# Variants of an antibody Fv against a Croceicoccus PqqD family protein

The starting design was an antibody Fv modelled with its three VH CDR loops against a PqqD family protein from Croceicoccus. All structures, gains and losses described here were computational estimates, not measurements.

Target sequence: MASRTVVKISERYEASPIDDELLLIDVDTGKFFALKDVGLRIWDLLDTEDDLDGIARILCDEYEVAAQQARAGVEDFTASLVDAGFARFV

Starting design: VH: QVQLVQSGAEVKKPGASVKVSCKASGYNLISLGINWVRQAPRQGLEWMGMIIPLFNDARYAQKFKDRVTMTRDTSTSTVYMELSSLRSEDTAVYYCARGEIRKPNGAFDYWGQGTLVTVSS VL: DIVMTQTPLSLSVTPGQPASISCRSSESLLHSDGKTYLYWYLHKPGQPPQLLIYLVSNRFSGVPDRFSGSGSGTDFTLKISRVEAEDVGVYYCMQGLEKPATFGGGTKVEIK

A model of the two together, with the target as the first chain:
């Protein structure tokens, strides 16, 4: 498949930084999703990178992980954001 | 309410293997690393390695590299540590602990209750 | 590996009195990012270990302000300004500067 793009659904959440975490708070339910470490890094990279391959390349360098492992991890994490309703596939 | 819950105590003979589980709840397992630390009777704490569940990537202390395998099952929010070719000196309480995967090591902010593994000759 | 030396091995403290635990590392724990990678944990009887202090002096969430950490380079101290019954357990320092992470030998704190 072609490389995916994932975009944030900004009207679905409020973002609240606390220490080294970001809390995404669902505006409808008040439930929250905490982002930390590599998850927070992926979240931030959604704003600057064109697709998941670009994100994976950056993580490969920053976390010293193999390219295939980085790409699979990015896919799995972004899918969890979509399932939570904070992002969508394009 | 982050929790790490480990499997129960085990008694093994020398040469056998043991597989200890660590089930995570209260957070998304793939967002942070899981470290394994052991404590033998009257000994200090000893870091064995870590798994990065997001990447399915494990990093082992040199001492254990040939005998330890760390795996994960994201569908059950569980990581595993398997130690093979057990010796009497492997008798210890084994802990899993959550931590950041950045370099250097972050804090181990939540710990499992520990699993006693006894290797009797 | 970085060796962590902890003193004393045990403390017996009258309730309400202060306690102080020393931790010394064989190498500076200061990283080029300007942070010092020293942590403190408490292992209470019958409970999992818990994080108290991260990066020398920052209290982890829910840790009372009677706990404080200090130090730099190779010399670190955990202080409890007024020891309470719930503070009983074994205290460990840990360095996170390099792998393997290494721990001090522990300091048992008990109420007399």
């Amino acid at each position: 498949m072609a490389s995916r793009t994932v975009v944030k659904i900004s009207e679905r959440y409020e973002a609240s930084p606390i220490d080294d975490e970001l809390l995404l708070i669902d505006v409808d339910t008040g439930k929250f999703f905490a982002l930390k470490d590599v998850g927070l890094r992926i979240w931030d990279l959604l704003d600057t990178e064109d697709d998941l391959d670009g994100i994976a390349r950056i993580l490969c360098d920053e976390y010293e992980v193999a390219a295939q492992q980085a790409r699979a991890g990015v896919e799995d994490f972004t899918a969890s954001l979509v399932d939570a309703g904070f992002a969508r596939f394009v | 309410q982050v929790q790490l819950v480990q499997s129960g105590a085990e008694v093994k003979k020398p040469g056998a293997s043991v597989k200890v589980s660590c089930k995570a709840s209260g957070y998304n397992l793939i967002s942070l690393g899981i470290n394994w630390v052991r404590q033998a009777p009257r000994q200090g704490l000893e870091w064995m390695g870590m798994i990065i569940p997001l990447f399915n990537d494990a990093r082992y202390a040199q001492k254990f590299k040939d005998r330890v395998t760390m795996t994960r099952d994201t569908s059950t929010s569980t990581v595993y540590m398997e130690l093979s070719s057990l010796r009497s000196e492997d008798t210890a309480v084994y802990y899993c602990a959550r931590g950041e995967i950045r370099k250097p090591n972050g804090a181990f902010d939540y710990w499992g209750q520990g699993t006693l593994v006894t290797v009797s000759s | 590996d970085i060796v962590m030396t902890q003193t004393p091995l045990s403390l017996s403290v009258t309730p309400g009195q202060p306690a102080s635990i020393s931790c010394r590392s064989s190498e500076s724990l200061l990283h080029s990012d300007g942070k010092t990678y020293l942590y403190w944990y408490l292992h209470k009887p019958g409970q999992p270990p818990q994080l108290l202090i991260y990066l020398v002096s920052n209290r982890f969430s829910g840790v009372p302000d009677r706990f404080s950490g200090s130090g730099s380079g190779t010399d670190f101290t955990l202080k409890i300004s007024r020891v309470e019954a719930e503070d009983v357990g074994v205290y460990y320092c840990m360095q996170g500067l390099e792998k393997p992470a290494t721990f001090g030998g522990g300091t048992k704190v008990e109420i007399k």

Numbering is sequential along each chain. Antibody residues carry their chain name, and residues without one belong to the target. All mutations were in VH, leaving VL unchanged.

In CDR-H2, VH Leu54 and VH Phe55 rested on a largely helical, nonpolar patch around Val38. CDR-H1 reached Phe77 and the loop residues Lys36 and Asp37. From CDR-H3, VH Ile101 lay against Val38 and Tyr63, while VH Lys103 and VH Asp109 formed salt bridges with Glu64 and Lys36, respectively.

## VH L32H

The first candidate placed histidine at VH Leu32, which lay against Lys36 and Asp37. It scored far below the baseline, at this stage the starting design. No reliable complex was predicted, so the cause was uncertain, although a rigid ring may have fitted poorly beside the target loop.

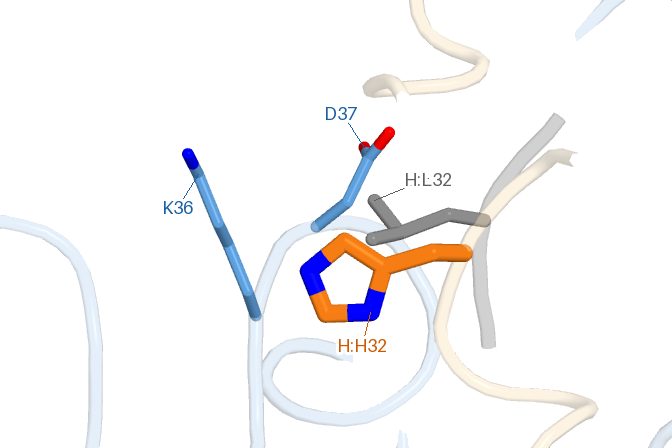
VH L32H is shown with Lys36 and Asp37, with the old side chain in gray, the new one in orange and target residues in blue. These views use one predicted model apiece and draw its polar contacts as dashes; the text goes by what most predictions agree on, which may be fewer bonds.

## VH N56L

VH Asn56 in CDR-H2 hydrogen-bonded to Gln69 through its backbone. With leucine there, the candidate scored below the baseline. That bond survived, but the neighboring one from the VH Phe55 backbone to Gln69 was lost, suggesting that asparagine helped set the shape of the loop.

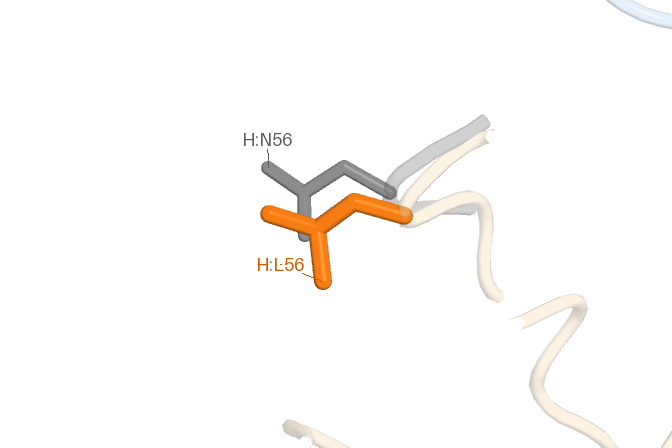
VH N56L is shown with no target residue near enough to be drawn.

## VH L54I and F55I

Isoleucine replaced both VH Leu54, which touched Val38 and Gly73, and VH Phe55, which sat among Val38, Leu59, Tyr63, Val65, Gln69 and Ala70. The pair scored far below the baseline and could not be placed confidently on the target. Both positions remained hydrophobic, so shape probably mattered, but the two effects were not separated here.

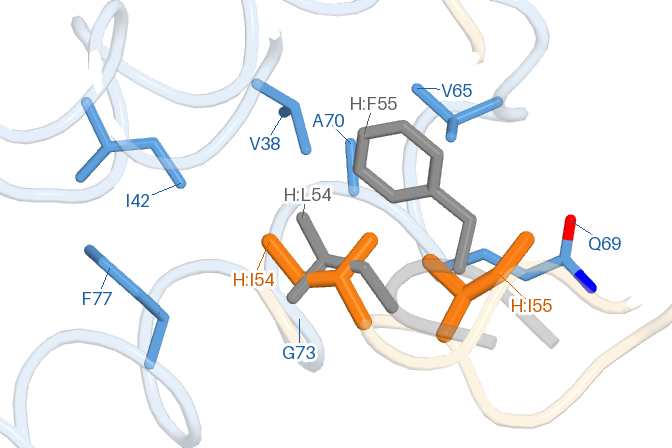
VH L54I and F55I are shown with Val38, Ile42, Val65, Gln69, Ala70, Gly73 and Phe77.

## VH F55Y

This mutation added a hydroxyl to the VH Phe55 ring, whose neighbors included Val38, Leu59 and Val65. The candidate scored far below the baseline, and its position on the target was unresolved. The pocket may have offered the hydroxyl neither room nor a hydrogen-bonding partner.

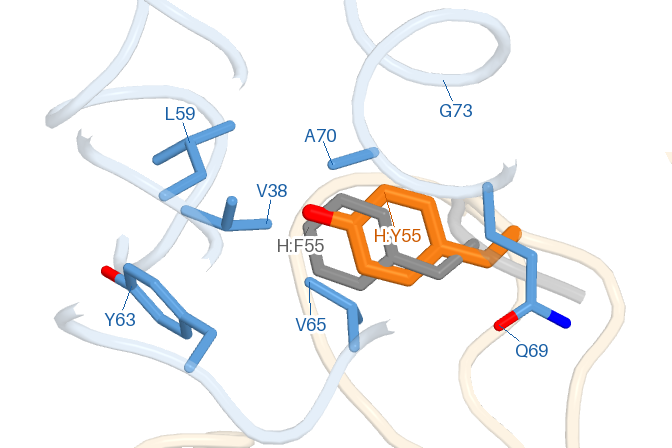
VH F55Y is shown with Val38, Leu59, Tyr63, Val65, Gln69, Ala70 and Gly73.

## VH I101W

Tryptophan was substituted for VH Ile101, which contacted Val38 and Tyr63 and made a backbone hydrogen bond to Asp37. The result scored far below the baseline. No dependable model of the complex emerged, possibly because the indole was too bulky for the space between CDR-H3 and the target.

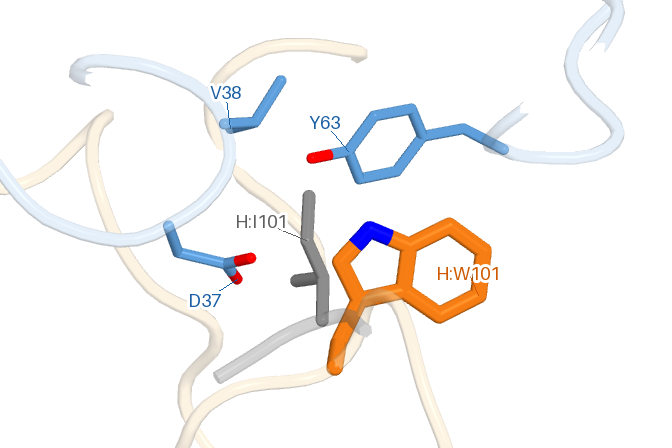
VH I101W is shown with Asp37, Val38 and Tyr63.

## VH R98E

VH Arg98, at the base of CDR-H3, sat near the similarly charged Lys36 and was changed to glutamate. This candidate scored above the baseline and replaced it. VH Glu98 formed a salt bridge with Lys36, and turning repulsion into attraction was the likely benefit. Elsewhere, VH Tyr27 gained a hydrogen bond to Glu21 and contact with Ala34, and VH Leu54 reached Phe77. VH Glu100 no longer lay close to Asp20 or Asp37, while VH Leu32 lost contact with Asp37.

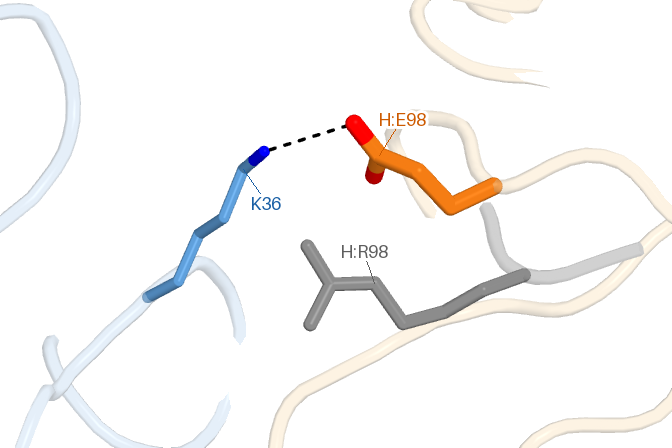
VH R98E is shown with Lys36.

## VH I30V and L32E

In CDR-H1, valine replaced VH Ile30, which touched Phe77, and glutamate replaced VH Leu32, which by now only grazed Lys36. Together they scored above the baseline and were carried forward with R98E.

VH Val30 had no persistent target contact, and VH Glu32 lay against Lys36 but near the negative Asp37. VH Ser31 gained a backbone-to-backbone hydrogen bond with Val38, while VH Tyr27 lost its bond to Glu21. Better seating of the loop may have outweighed the local costs, though neither mutation could be credited alone.

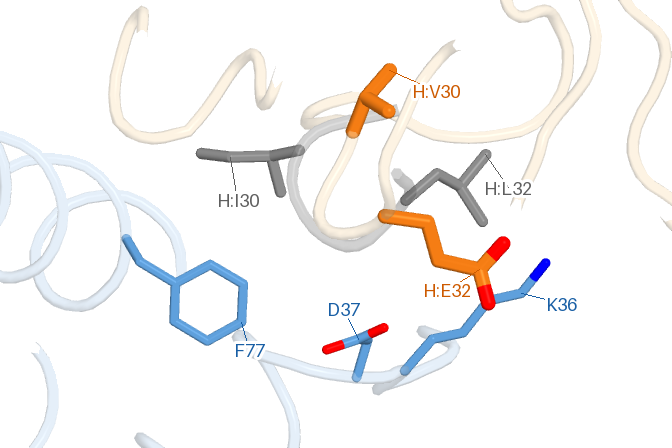
VH I30V and L32E are shown with Lys36, Asp37 and Phe77.

## VH F55I

Isoleucine was introduced alone at VH Phe55, in the pocket lined by Val38, Leu59, Tyr63 and their neighbors. It scored far below the baseline and gave no trustworthy binding geometry. A smaller, β-branched side chain probably could not fill the space occupied by the flat ring.

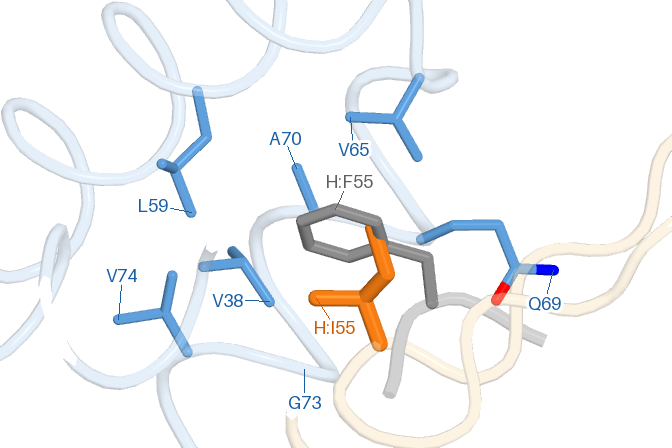
VH F55I is shown with Val38, Leu59, Val65, Gln69, Ala70, Gly73 and Val74.

## VH L29F and I101V

VH Leu29, which touched Phe77 in this baseline, became phenylalanine, and VH Ile101, against Asp37, Val38 and Tyr63, became valine. The combination scored far below the baseline. VH Phe29 made no lasting target contact, and VH Val101 kept the backbone bond to Asp37 but packed only against Tyr63. VH Ser31 also lost its hydrogen bond to the Lys36 backbone. Reduced packing at either mutated site could have been responsible.

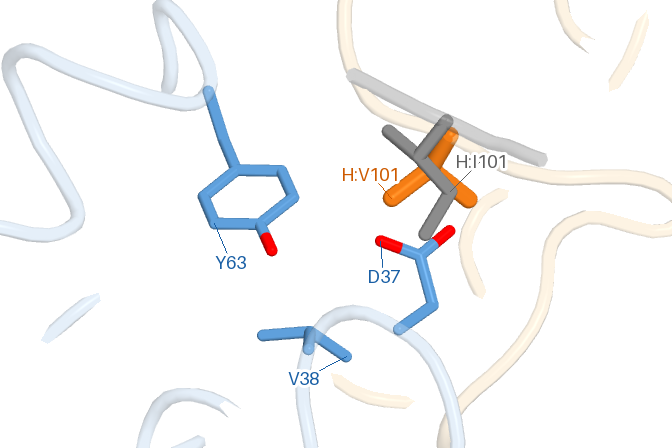
VH I101V is shown with Asp37, Val38 and Tyr63.

## VH D57T and E100R

This candidate put threonine at VH Asp57, which rested on Val65, and arginine at VH Glu100, which lay near the like-charged Asp20. It scored far below the baseline.

Salt bridges formed from VH Arg100 to Asp20 and from VH Arg59 to Glu64. However, VH Thr57 only brushed Val65 and Gln69, and hydrogen bonds were lost from VH Asn56 to Gln69 and from VH Arg59 to the Tyr63 backbone. Loosening CDR-H2 may have cost more than the new charge pairs supplied.

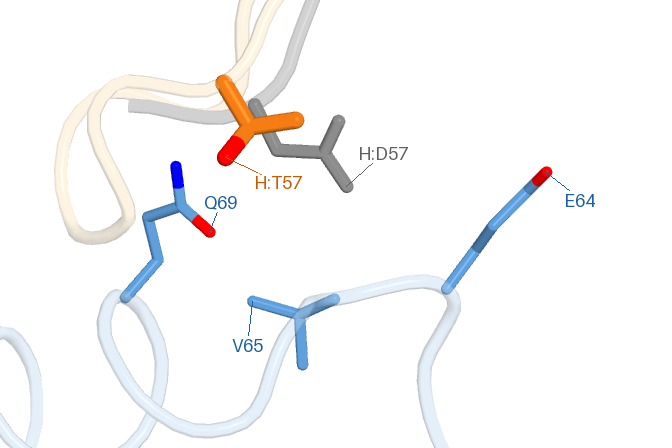
VH D57T is shown with Glu64, Val65 and Gln69.

## VH F55Y with I30V, L32E and R98E in place

Tyrosine was again substituted for VH Phe55, which still occupied the pocket between Val38, Leu59 and Ala70. As before, the candidate scored far below the baseline, with no reliable complex. The changes in the other loops had apparently not made the pocket more tolerant of a hydroxyl.

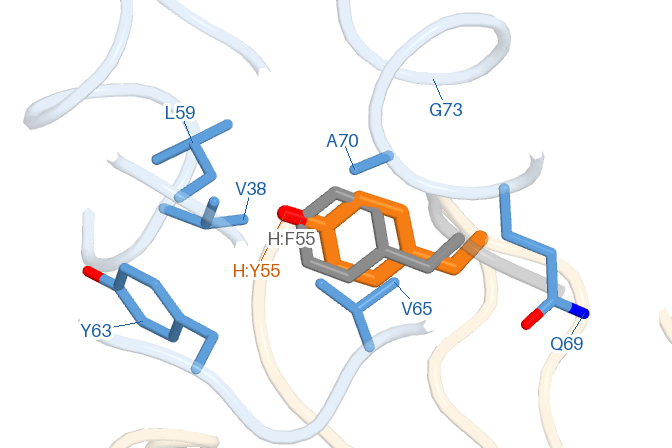
VH F55Y is shown with Val38, Leu59, Tyr63, Val65, Gln69, Ala70 and Gly73.

## VH S31N and D57T

Asparagine replaced VH Ser31, which hydrogen-bonded to the backbones of Lys36 and Val38, and threonine replaced VH Asp57 beside Val65. These mutations scored far below the baseline.

VH Asn31 kept both bonds, added one to the Ala34 backbone and leaned on Lys36, which also gained a salt bridge with VH Glu32. VH Thr57 again made only glancing contact with Val65 and Gln69. The contacts did not readily explain so large a drop. D57T was a plausible contributor but was never tested alone.

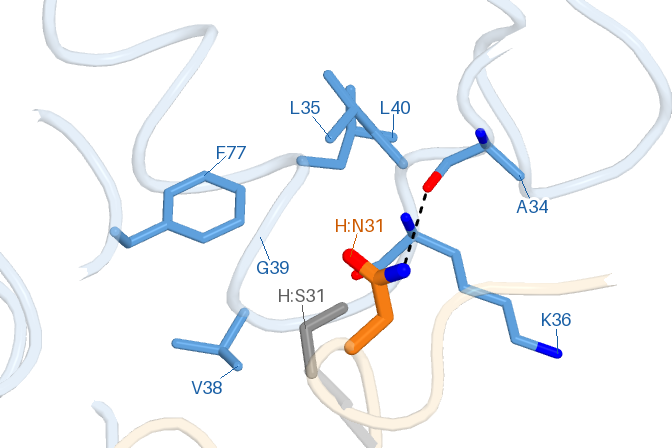
VH S31N is shown with Ala34, Leu35, Lys36, Val38, Gly39, Leu40 and Phe77.

## VH D57W and E100N

VH Asp57, on Val65, was changed to tryptophan, and VH Glu100, near Asp20, to asparagine. The candidate scored far below the baseline. VH Trp57 covered Val65 and Gln69, VH Asn100 just reached Asp37, and new polar contacts appeared elsewhere. However, VH Phe55 lost contact with Tyr63, and the hydrogen bonds from VH Asn56 to Gln69 and VH Arg59 to Tyr63 disappeared. Disturbance of CDR-H2 was again a possible cause.

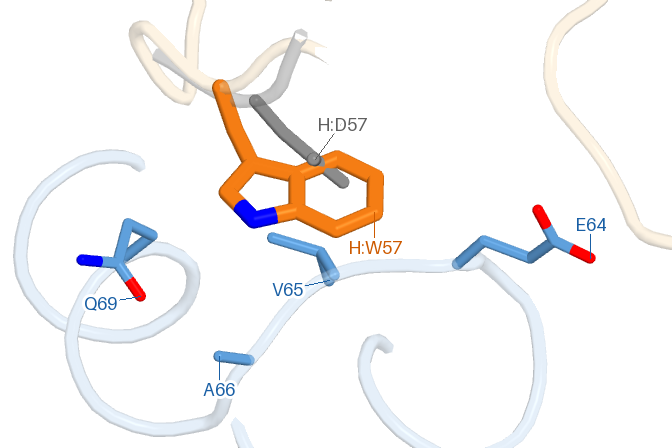
VH D57W is shown with Glu64, Val65, Ala66 and Gln69.

## VH S31Y and F55V

Tyrosine took the place of VH Ser31, along the Lys36 and Val38 backbones, and valine that of VH Phe55 in the nonpolar pocket. The pair scored far below the baseline, and no convincing placement was found. An underfilled pocket would be consistent with F55I, although crowding by the tyrosine could also have contributed.

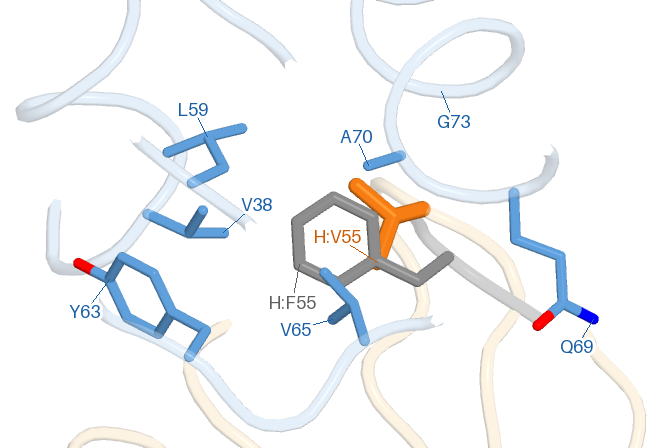
VH F55V is shown with Val38, Leu59, Tyr63, Val65, Gln69, Ala70 and Gly73.

## VH E98R and I101P

VH Glu98, salt-bridged to Lys36, was returned to arginine, while proline replaced VH Ile101 against Asp37, Val38 and Tyr63. This combination scored far below the baseline.

Like charges again met, with VH Arg98 near Lys36 and VH Glu100 near Asp37. VH Pro101 touched Asp37 and Tyr63 but lacked the backbone hydrogen bond, as proline has no amide hydrogen to donate. Given the isolated R98E result, the charge reversal probably explained at least part of the loss.

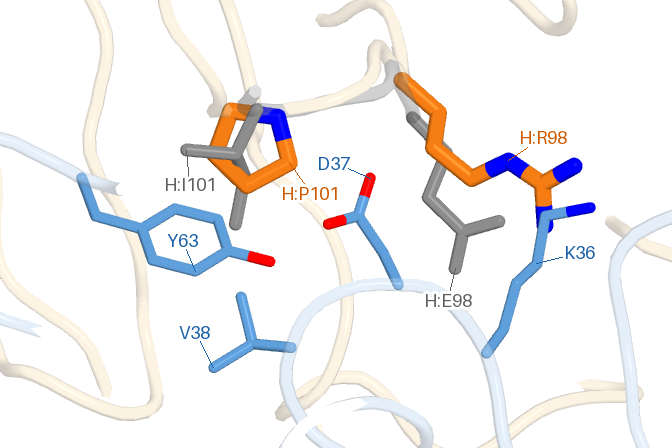
VH E98R and I101P are shown with Lys36, Asp37, Val38 and Tyr63.

## VH L54V and E100H

VH Leu54, contacting Val38, Gly73 and Phe77, was shortened to valine, and VH Glu100, near Asp20, became histidine. The result scored far below the baseline. VH Val54 kept the same partners, VH His100 hydrogen-bonded to Asp20, and salt bridges appeared from VH Glu32 to Lys36 and VH Arg72 to Asp76. These contacts did not account for the decline.

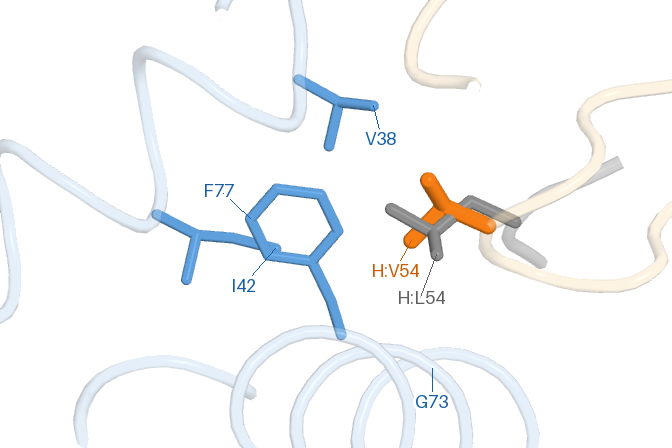
VH L54V is shown with Val38, Ile42, Gly73 and Phe77.

## VH E32L and I101P

VH Glu32, against Lys36 and near Asp37, was returned to leucine. Proline replaced VH Ile101, which touched Asp37, Val38 and Tyr63. The candidate scored above the baseline, and both mutations were kept.

VH Leu32 lay across Lys36 and Asp37, and VH Pro101 retained isoleucine's packing partners without its backbone bond. Asp37 instead bonded to the backbone of VH Gly33. VH Ser31 reached Phe77 and VH Ile52 reached Tyr63, although VH Ser31 lost its bond to Lys36 and VH Leu54 its contact with Val38. Removing a negative charge beside Asp37 and stiffening CDR-H3 may both have helped, but neither effect was isolated.

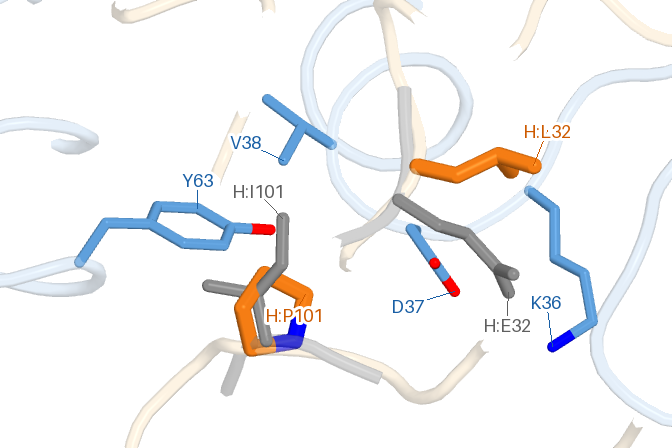
VH E32L and I101P are shown with Lys36, Asp37, Val38 and Tyr63.

## Final design: VH I30V, R98E and I101P

That candidate was the best overall. It scored far above the starting design, and its interface was predicted with confidence.

Final sequence: VH: QVQLVQSGAEVKKPGASVKVSCKASGYNLVSLGINWVRQAPRQGLEWMGMIIPLFNDARYAQKFKDRVTMTRDTSTSTVYMELSSLRSEDTAVYYCAEGEPRKPNGAFDYWGQGTLVTVSS VL: DIVMTQTPLSLSVTPGQPASISCRSSESLLHSDGKTYLYWYLHKPGQPPQLLIYLVSNRFSGVPDRFSGSGSGTDFTLKISRVEAEDVGVYYCMQGLEKPATFGGGTKVEIK

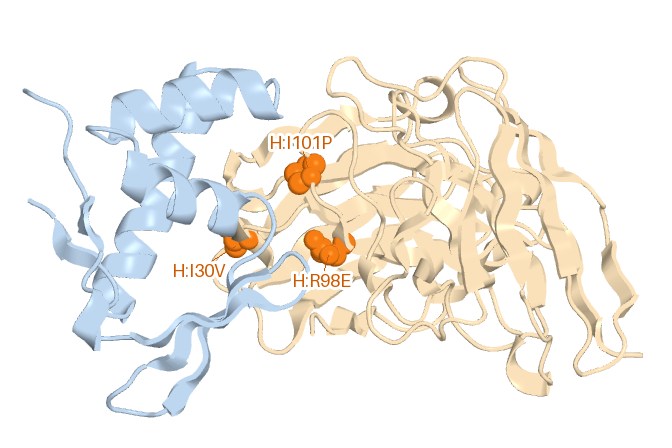
The final complex is shown with the target in pale blue, the Fv in pale orange and the side chains differing from the start as orange spheres.

The predictions favored phenylalanine at VH 55, filling the pocket formed by Val38, Leu59, Tyr63, Val65, Gln69, Ala70 and Gly73. Around it they favored VH Asn56 and, on evidence from paired mutations only, VH Leu54 and VH Asp57.

The target loop at Lys36 and Asp37 was best matched by an acidic residue at VH 98, which joined VH Asp109 in pairing with Lys36. The best model also had leucine at VH 32, a compact proline at VH 101, and backbone hydrogen bonds from VH Ser31 and VH Gly33. The basic VH Arg102 and VH Lys103 paired with Glu62 and Glu64, although neither was varied.

The predictions disfavored tyrosine or small branched residues at VH 55, histidine at VH 32, arginine at VH 98 and tryptophan at VH 101. They also disfavored combinations that gained salt bridges while giving up the hydrogen bonds and packing of CDR-H2.